Designing an antibody against a PadR family regulator

The target is a PadR family transcriptional regulator from Flavobacteriaceae: MQTKKEFLSGTLTTIILSLLKEQGKMYGYEICQLTKKRTNNEIVLTMGAIYPALHKLEKKGYICSSKAEFNGRMRKYYSLNPESSPEIKDQIESLLHFSNHLISILQPAINPNK

The starting binder is an antibody Fv: VH: EVKLEESGGGLVQPGGSMKLSCAASGFSLSDLPIDWVRQSPEKGLEWVAEINTKDFDYAIHYAESVKGRFTVSRDDSKSSVYLQMNSLRAEDTGIYYCSGDFLAYWGQGTLVTVSA VL: QVVLTQSPGIMSASPGEKVTITCSASSSGRFMYWFQQKPGTSPKLWIYSTSILVSGVPARFRGSGSGTSYSLTISRMEAEDAATYYCQQDSNNIATFGGGTKLEIK

A model of the two together, with the target as the first chain:
């Protein structure tokens, strides 16, 4: 739990950007649920983590929010800012590239015969 | 892990008043709309009130059964939401939950008993 | 405001049986929510936006419906599914719960 939180602190904003790129627009609960489903509950984004990350991304101009009625209540949705599309793509690709390097380092330590 | 905790319940006489608190531990409630929901054996789950976030000008809505008697408020600097209950009636008896993000997260509840 | 009528109020099912719980709304809506509650615990959001299972909910659960008619289905009853189920809907910033369905294992 502590260790996973430390890994996420550098990647949370990129996870959010990646999900919004795939799904279009989402509210915070949906982001948390989809992250849990995709990782078989191994990565759990808490409310305490998700909203500060959303605020940071909005302040940077990477995401936009809109207010809309949804199912009888007013909700705030998030979507990518198209004017930041190159920066968003670079951030996602950089994390993916870094993750592949980590795999190359870690995998021989666990499975040296393969 | 979202932890919401209700407090302030207990025994009160009809016509009395009571104030419930809902607090988050380990995170801020400032981005979280909060609902109060109560439960009794006779009526099951009954929604009581909503208070939204600053982004929605702290909009408040009440169930018809509690309008004029109950007041919801929030203090984001203390990560707390409150339910002030006045003119209490026997039918207000129940377990009171605070629930966040449009009923997605729930506290453990606090018991309110209105009895002579 | 919307009134939600759940049916049945109480039912029993044997392990392996298909279970269907219905929820009728007094006016047409867009989405229904379902909550599971076991004795001594808080309600848990179980199905959101009519048909989407909360992460960790067993795949044997299904939500469906539209308009005024919604249902929760368990394809094969298991002992751990015994609980009270509530439907819930929002309209005009007012939330409404159904009366609940107590599902018991035979």
């Amino acid at each position: 739990m502590q260790t996973k939180k430390e890994f996420l602190s550098g990647t949370l904003t990129t996870i959010i950007l990646s999900l919004l790129k795939e799904q279009g627009k989402m509210y915070g609960y949906e982001i948390c649920q989809l992250t849990k489903k995709r990782t078989n509950n191994e990565i759990v984004l808490t409310m305490g983590a998700i909203y500060p990350a959303l605020h940071k991304l909005e302040k940077k101009g990477y995401i936009c929010s809109s207010k809309a009625e949804f199912n009888g209540r007013m909700r705030k949705y998030y979507s990518l800012n198209p004017e930041s599309s190159p920066e968003i793509k670079d951030q996602i690709e950089s994390l993916l590239h870094f993750s592949n390097h980590l795999i190359s380092i870690l995998q021989p330590a666990i499975n040296p015969n393969k | 892990e979202v932890k919401l905790e209700e407090s302030g319940g207990g025994l009160v006489q009809p016509g009395g008043s009571m104030k419930l608190s809902c607090a988050a531990s380990g995170f801020s409630l400032s981005d979280l709309p909060i609902d109060w929901v109560r439960q009794s054996p006779e009526k099951g789950l009954e929604w009581v009130a909503e208070i939204n976030t600053k982004d929605f000008d702290y909009a408040i809505h009440y169930a018809e059964s509690v309008k004029g008697r109950f007041t919801v408020s929030r203090d984001d600097s203390k990560s707390s939401v409150y339910l002030q209950m006045n003119s209490l009636r026997a039918e207000d008896t129940g377990i009171y939950y605070c629930s966040g993000d449009f009923l997605a997260y729930w506290g453990q509840g606090t018991l309110v008993t209105v009895s002579a | 405001q919307v009134v939600l009528t759940q049916s049945p109020g109480i039912m029993s099912a044997s392990p392996g049986e298909k279970v269907t719980i219905t929820c009728s709304a007094s006016s047409s809506g867009r989405f229904m929510y379902w909550f599971q509650q076991k004795p001594g615990t808080s309600p848990k959001l179980w199905i959101y936006s009519t048909s989407i299972l909360v992460s960790g909910v067993p795949a044997r659960f299904r939500g469906s419906g539209s308009g005024t008619s919604y249902s929760l289905t368990i394809s094969r009853m298991e002992a751990e599914d015994a609980a009270t189920y509530y439907c819930q809907q929002d309209s005009n910033n007012i939330a409404t719960f159904g009366g609940g369905t107590k599902l018991e294992i035979k």

Numbering is sequential along each chain. H: and L: mark the antibody's heavy and light chains, and unprefixed residues belong to the target.

The site has a helical part, including Tyr29, Gln33, Lys36, Met47 and Tyr51, and a basic hairpin running from Lys67 to Lys76. Initially, CDR-H3 and nearby light-chain residues surround Tyr29, while H:Asp35, H:Glu50 and L:Asp90 form salt bridges with Arg73. All structures and binding effects here are computed predictions that only experiments could confirm.

Variant 1. H:Asp101→Gly with L:Ser91→Ala scores level with the starting design, which is kept. H:Asp101 only brushes Tyr29, Met47 and Tyr51, and glycine makes no lasting contact. L:91 grazes Gly72 either way, so neither original side chain seems to contribute much.

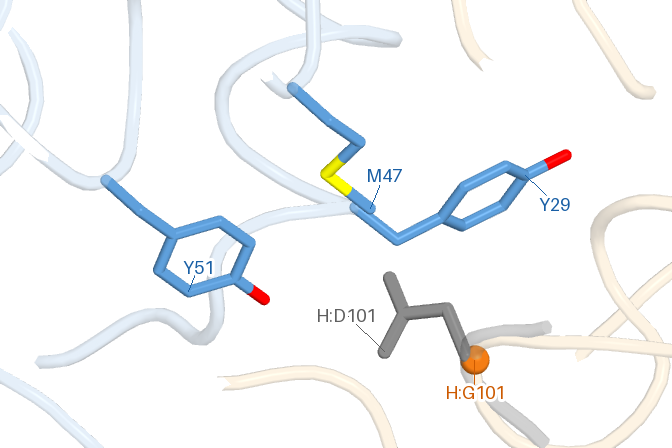
H:Asp101→Gly near Tyr29, Met47 and Tyr51, with the old side chain gray, the new one orange and target residues blue. These views use one predicted model apiece and draw its polar contacts as dashes; the text goes by what most predictions agree on, which may be fewer bonds.

Variant 2. L:Val54→Phe underperforms the starting design in silico and is dropped. In CDR-L2, the ring turns a glancing contact with Tyr29 and Gln33 into packing, and H:Asp101 gains a hydrogen bond to Tyr51. These apparent gains leave the result unexplained.

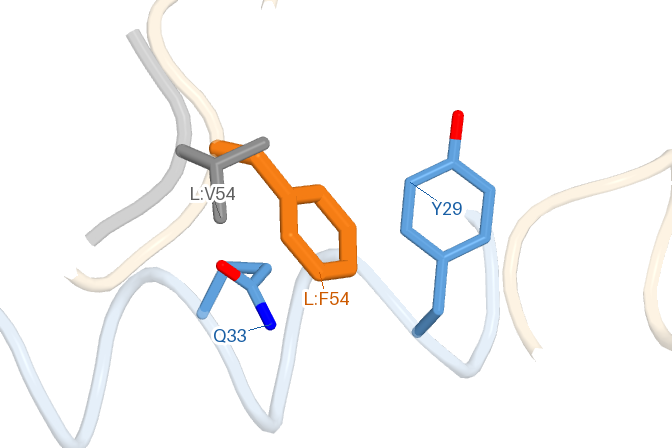
L:Val54→Phe beside Tyr29 and Gln33.

Variant 3. H:Asp101→Glu with L:Phe31→Tyr is predicted to stabilize the complex and becomes the best design so far. Longer than aspartate by a methylene, the CDR-H3 glutamate packs against Tyr29 and Met47 and hydrogen-bonds to the Tyr29 backbone and to Tyr51. L:Tyr31 keeps the packing on Phe70 and Asn71. Glutamate's reach is a plausible explanation, but the mutations are not tested separately.

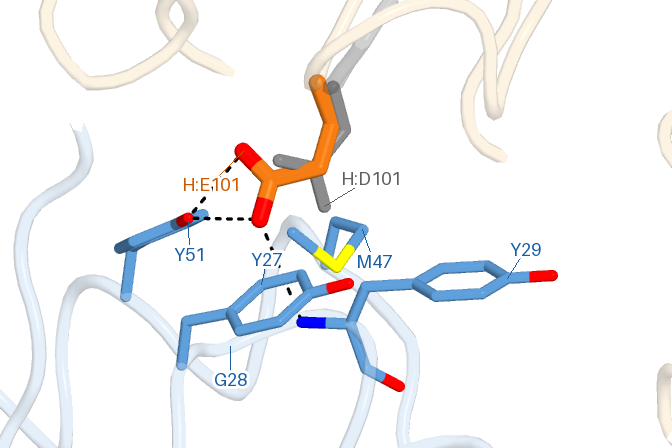
H:Asp101→Glu among Tyr29, Met47 and Tyr51.

Variant 4. L:Ser55→Asn with L:Asp90→Glu scores below the best design so far and is set aside. Asparagine preserves serine's contacts with Gln33, Lys36 and Asn41, although the L:Leu53 backbone loses its hydrogen bond to Lys37. In CDR-L3, glutamate keeps the Arg73 salt bridge and adds one to Arg75, but leaves Gly72. The longer acid may fit the hairpin tip less well, though either mutation could be responsible.

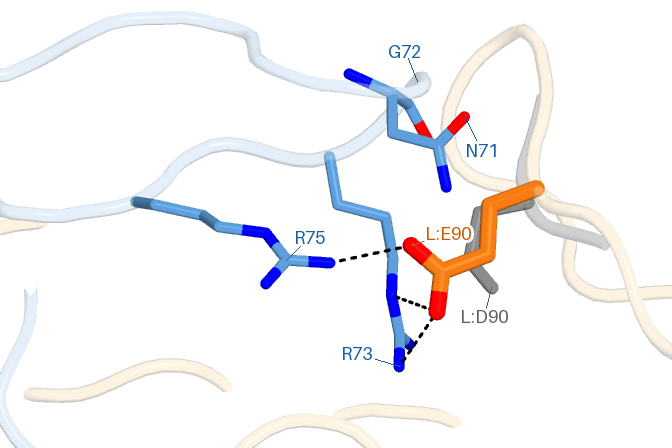
L:Asp90→Glu near Gly72, Arg73 and Arg75.

Variant 5. L:Ala95→Gln is predicted to destabilize the complex severely and is discarded. Alanine in this CDR-L3 position scarcely reaches Arg73, whereas glutamine packs against it and forms a hydrogen bond. However, L:Asp90 loses its salt bridge to that arginine. Trading a charged partner for a neutral one probably accounts for the cost.

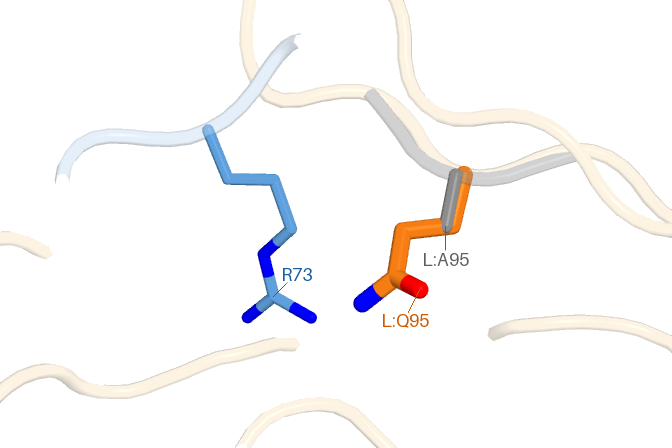
L:Ala95→Gln beside Arg73.

Variant 6. H:Phe102→Leu with L:Ser55→Asn scores about the same as the best design so far, which stands. Leucine packs against Arg73 and Arg75 as phenylalanine does, suggesting that aromaticity is optional here. The hydrogen bonds from L:55 to Asn41 and from L:Leu53 to Lys37 disappear. Asparagine's apparent tolerance here points tentatively to L:Glu90 as the problem in variant 4.

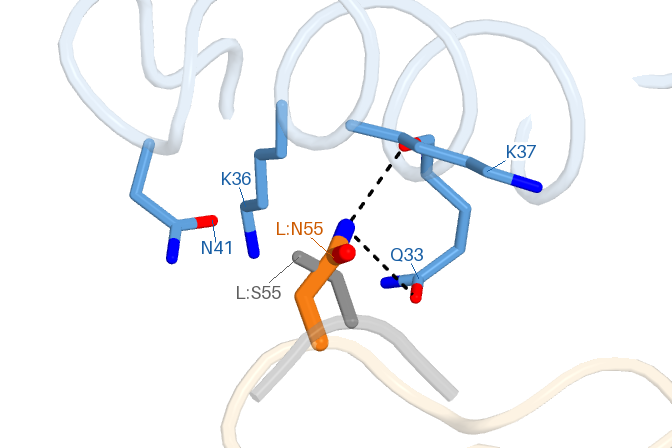
L:Ser55→Asn near Gln33, Lys36, Lys37 and Asn41.

Variant 7. H:Asp55→Thr scores far below the best design so far and is not kept. This CDR-H2 aspartate packs against Lys76 and forms a salt bridge with it, while its backbone hydrogen-bonds to Lys67. With threonine, the complex cannot be placed reliably, so its contacts are unknown. Losing a negative charge beside these lysines is a likely cause.

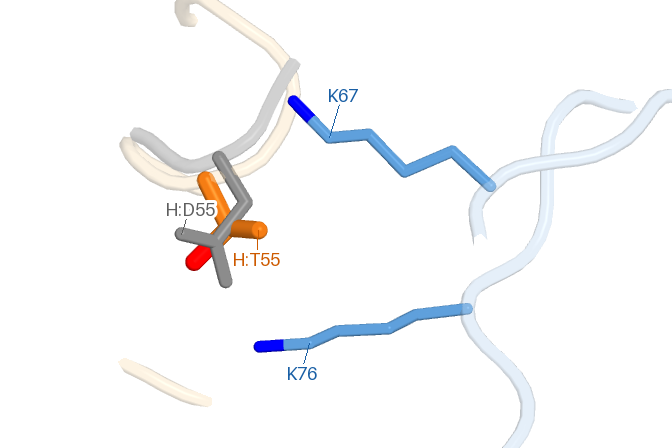
H:Asp55→Thr near Lys67 and Lys76, with the variant overlaid on the earlier design's pose.

Variant 8. H:Glu101→Lys underperforms in silico, so glutamate stays. Lysine retains the packing on Met47 but loses the Tyr29 contacts and the Tyr51 hydrogen bond, and L:Leu53 releases Lys37. An ammonium group cannot accept hydrogen bonds as a carboxylate does, and it may also be unwelcome against this basic surface.

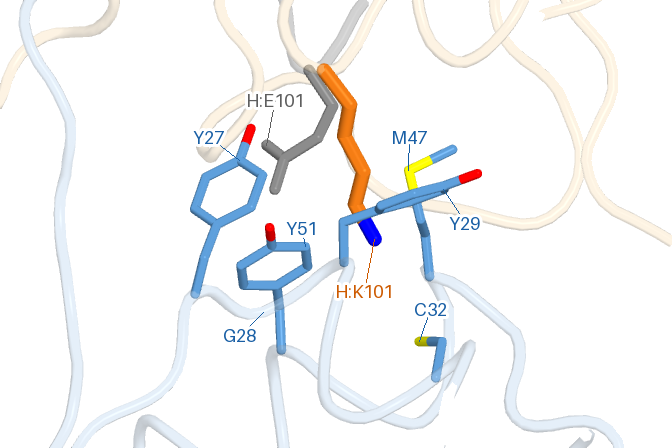
H:Glu101→Lys near Tyr29, Met47 and Tyr51.

Variant 9. H:Asp31→Tyr with H:Phe56→Met leaves predicted stability essentially unchanged, and neither is adopted. In CDR-H1, tyrosine keeps Tyr51 but trades His55 for Pro52. In CDR-H2, methionine covers Lys67, Met74 and Arg75 but misses Lys76. New hydrogen bonds from L:Tyr33 to Arg75 and from L:Asn93 to the Met74 backbone may offset the losses.

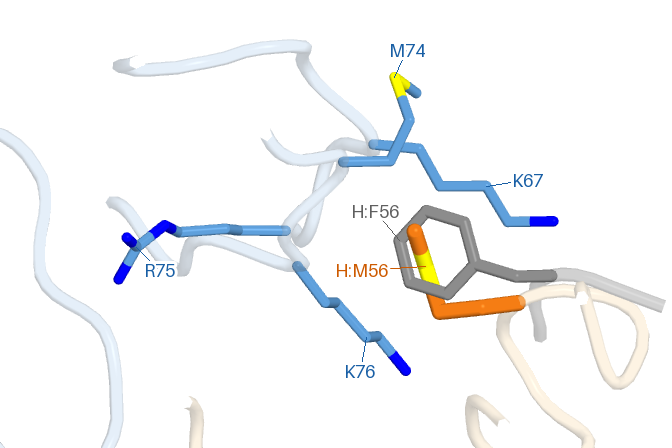
H:Phe56→Met against Lys67, Met74, Arg75 and Lys76.

Variant 10. L:Ser55→Tyr outperforms the best design so far in silico and replaces it. The backbone hydrogen bond to Gln33 remains, while the one to Asn41 is lost. The ring extends the packing from Lys36 to Lys37, Asn40 and Asn41, and tyrosine hydrogen-bonds to both the side chain and backbone of Asn40. A broad ring with a polar tip appears to suit the end of this helix, where lysine stems lie beside amides.

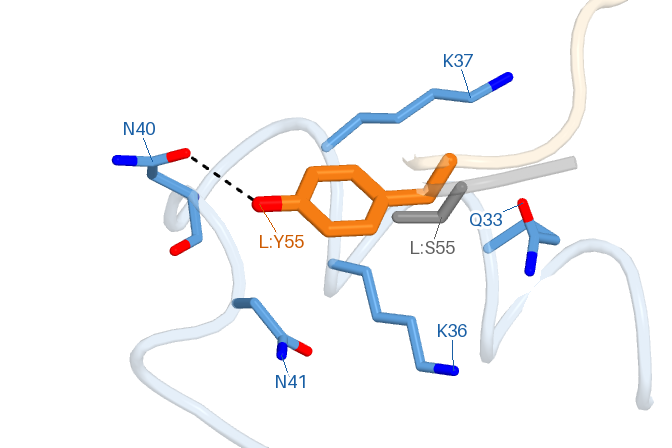
L:Ser55→Tyr among Gln33, Lys36, Lys37, Asn40 and Asn41.

Variant 11. H:Phe102→Trp with H:Leu103→Ile is predicted to destabilize the complex, and both are dropped. Tryptophan still packs against Arg73 and Arg75, and H:103 remains at the fringe of Arg73. The contacts offer no explanation, though added bulk or β-branching could strain CDR-H3.

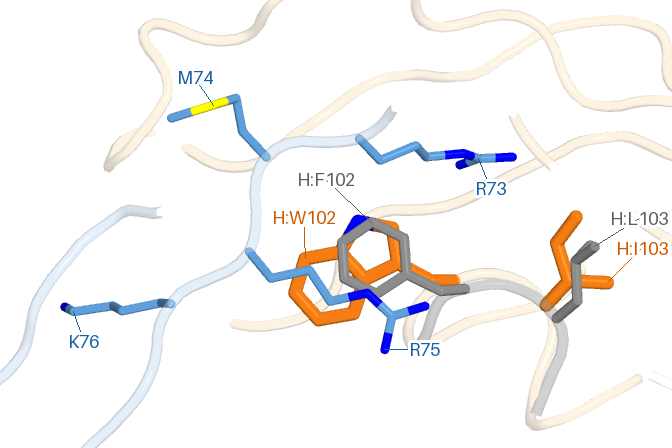
H:Phe102→Trp and H:Leu103→Ile near Arg73 and Arg75.

Variant 12. L:Tyr33→Ala with L:Leu53→Tyr scores above the best design so far, and both are carried forward. Alanine removes faint CDR-L1 contacts with Phe70, Asn71 and Arg75, while L:53 keeps its backbone bond to Lys37. Elsewhere, L:Ser49 gains a hydrogen bond to Asn71, and L:Asn93 gains one to the Met74 backbone. L:Tyr31 loses its Phe70 packing and its backbone bond to Asn71, and H:Glu50 stops packing on Arg73. The hairpin may be settling differently, but neither mutation can be credited alone.

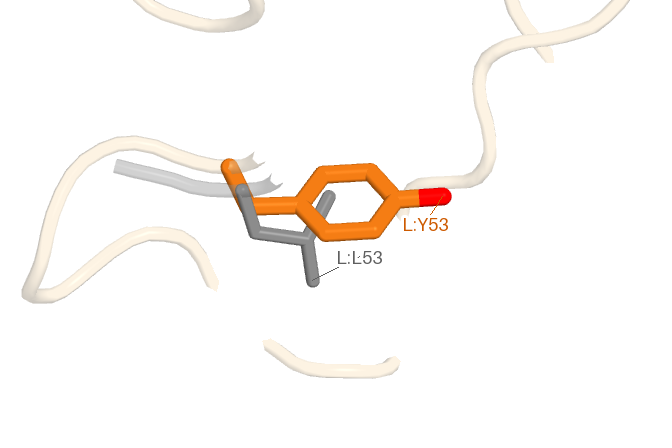
L:Leu53→Tyr, with no target residue near enough to draw.

Variant 13. L:Tyr55→Ile underperforms in silico, and tyrosine is retained. Isoleucine packs against Gln33, Lys36 and Lys37 but loses Asn40 and Asn41, and the L:Tyr53 backbone bond to Lys37 disappears. Hydrophobic packing alone seems unable to replace tyrosine's reach and hydroxyl.

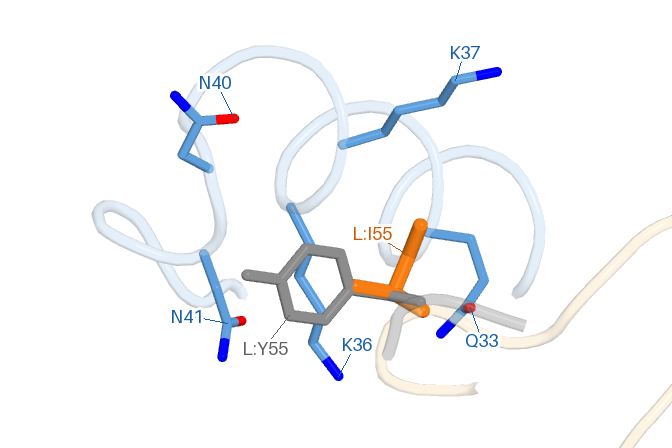
L:Tyr55→Ile near Gln33, Lys36, Lys37, Asn40 and Asn41.

Variant 14. L:Ser49→Asp with L:Asn93→Ser scores on a par with the best design so far and is not taken up. Aspartate maintains the hydrogen bond to Asn71. Serine loses the bond to Met74 but keeps the backbone-to-backbone bond with Gly72, which requires no particular side chain.

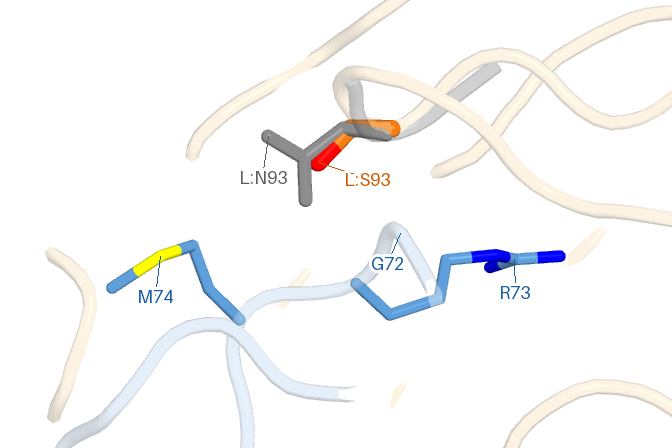
L:Asn93→Ser beside Gly72, Arg73 and Met74.

Variant 15. H:Asp35→Ser with H:Tyr105→Gly has little net effect in silico, so the best design so far remains. The mutations remove an Arg73 salt bridge and packing on Tyr29 and Met47, respectively. H:Glu101 also leaves Tyr29, and H:Asn52 loses its bond to the Met74 backbone. Rearrangement may compensate, as H:Glu101 forms a salt bridge with Arg75 and H:Phe102 picks up Tyr29 and Phe70.

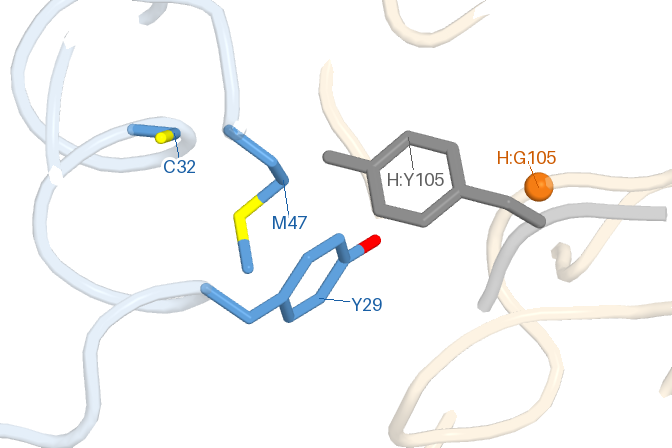
H:Tyr105→Gly near Tyr29, Cys32 and Met47.

Variant 16. H:Glu101→Arg with H:Tyr105→Phe underperforms by a wide margin in silico and is discarded. Arginine still packs on Tyr29 and Met47, but exchanges the hydrogen bonds to the Tyr29 backbone and Tyr51 for one to the Gly28 backbone. H:Phe105 contacts Met47 without Tyr29, and H:Phe27 shifts from Gly48 to Met47. As with lysine, positive charge at H:101 is a suspect.

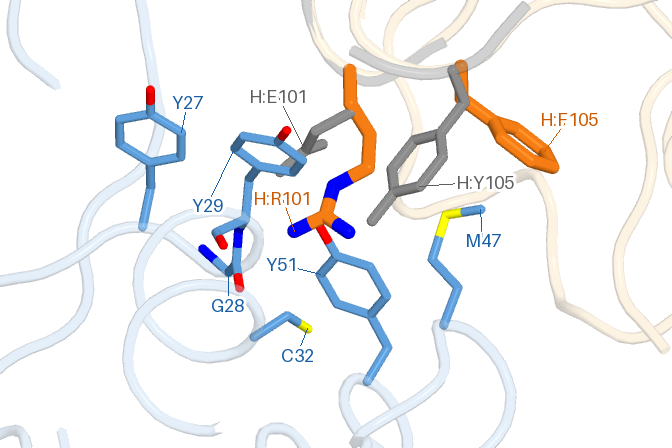
H:Glu101→Arg and H:Tyr105→Phe near Gly28, Tyr29, Met47 and Tyr51.

Variant 17. H:Tyr105→Phe alone scores much like the best design so far, which is kept. The ring still packs on Tyr29 and Met47, so the hydroxyl appears dispensable. This implicates H:Arg101 in the large drop of variant 16.

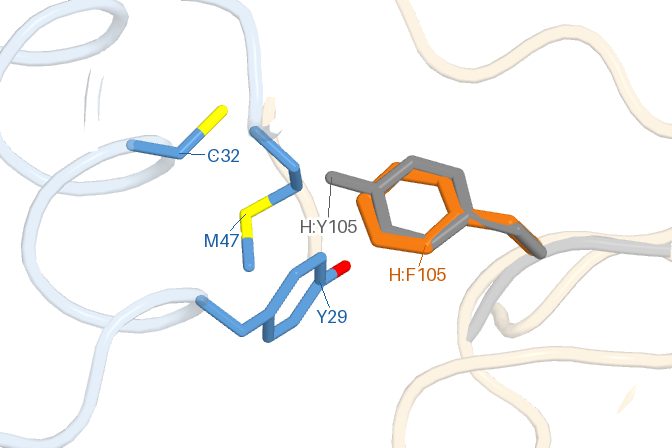
H:Tyr105→Phe near Tyr29, Cys32 and Met47.

The best design overall is variant 12, which carries H:Asp101→Glu, L:Phe31→Tyr, L:Tyr33→Ala, L:Leu53→Tyr and L:Ser55→Tyr. It scores far above the starting design, and its interface is predicted with confidence.

Its sequence is: VH: EVKLEESGGGLVQPGGSMKLSCAASGFSLSDLPIDWVRQSPEKGLEWVAEINTKDFDYAIHYAESVKGRFTVSRDDSKSSVYLQMNSLRAEDTGIYYCSGEFLAYWGQGTLVTVSA VL: QVVLTQSPGIMSASPGEKVTITCSASSSGRYMAWFQQKPGTSPKLWIYSTSIYVYGVPARFRGSGSGTSYSLTISRMEAEDAATYYCQQDSNNIATFGGGTKLEIK

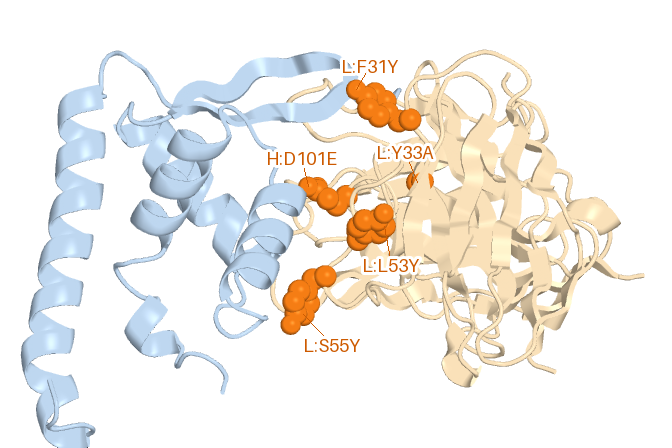
The whole final complex, with the target pale blue, the binder pale orange and the mutated side chains as orange spheres.

Along the basic hairpin, the predictions favor acidic partners: H:Asp55 for Lys76, and L:Asp90, supported by H:Glu50 and the more expendable H:Asp35, for Arg73. Moderately sized hydrophobic side chains at H:56 and H:102 cover the hairpin. On the helical side, the predictions favor glutamate at H:101, reaching Tyr29 and Tyr51, and tyrosine at L:55, spanning Lys36 to Asn41. H:105 is more forgiving.

They disfavor positive charge at H:101, threonine in place of H:Asp55, phenylalanine at L:54 and tryptophan at H:102 paired with isoleucine at H:103. L:95 is best left small, since a new contact with Arg73 can come at the expense of an existing salt bridge.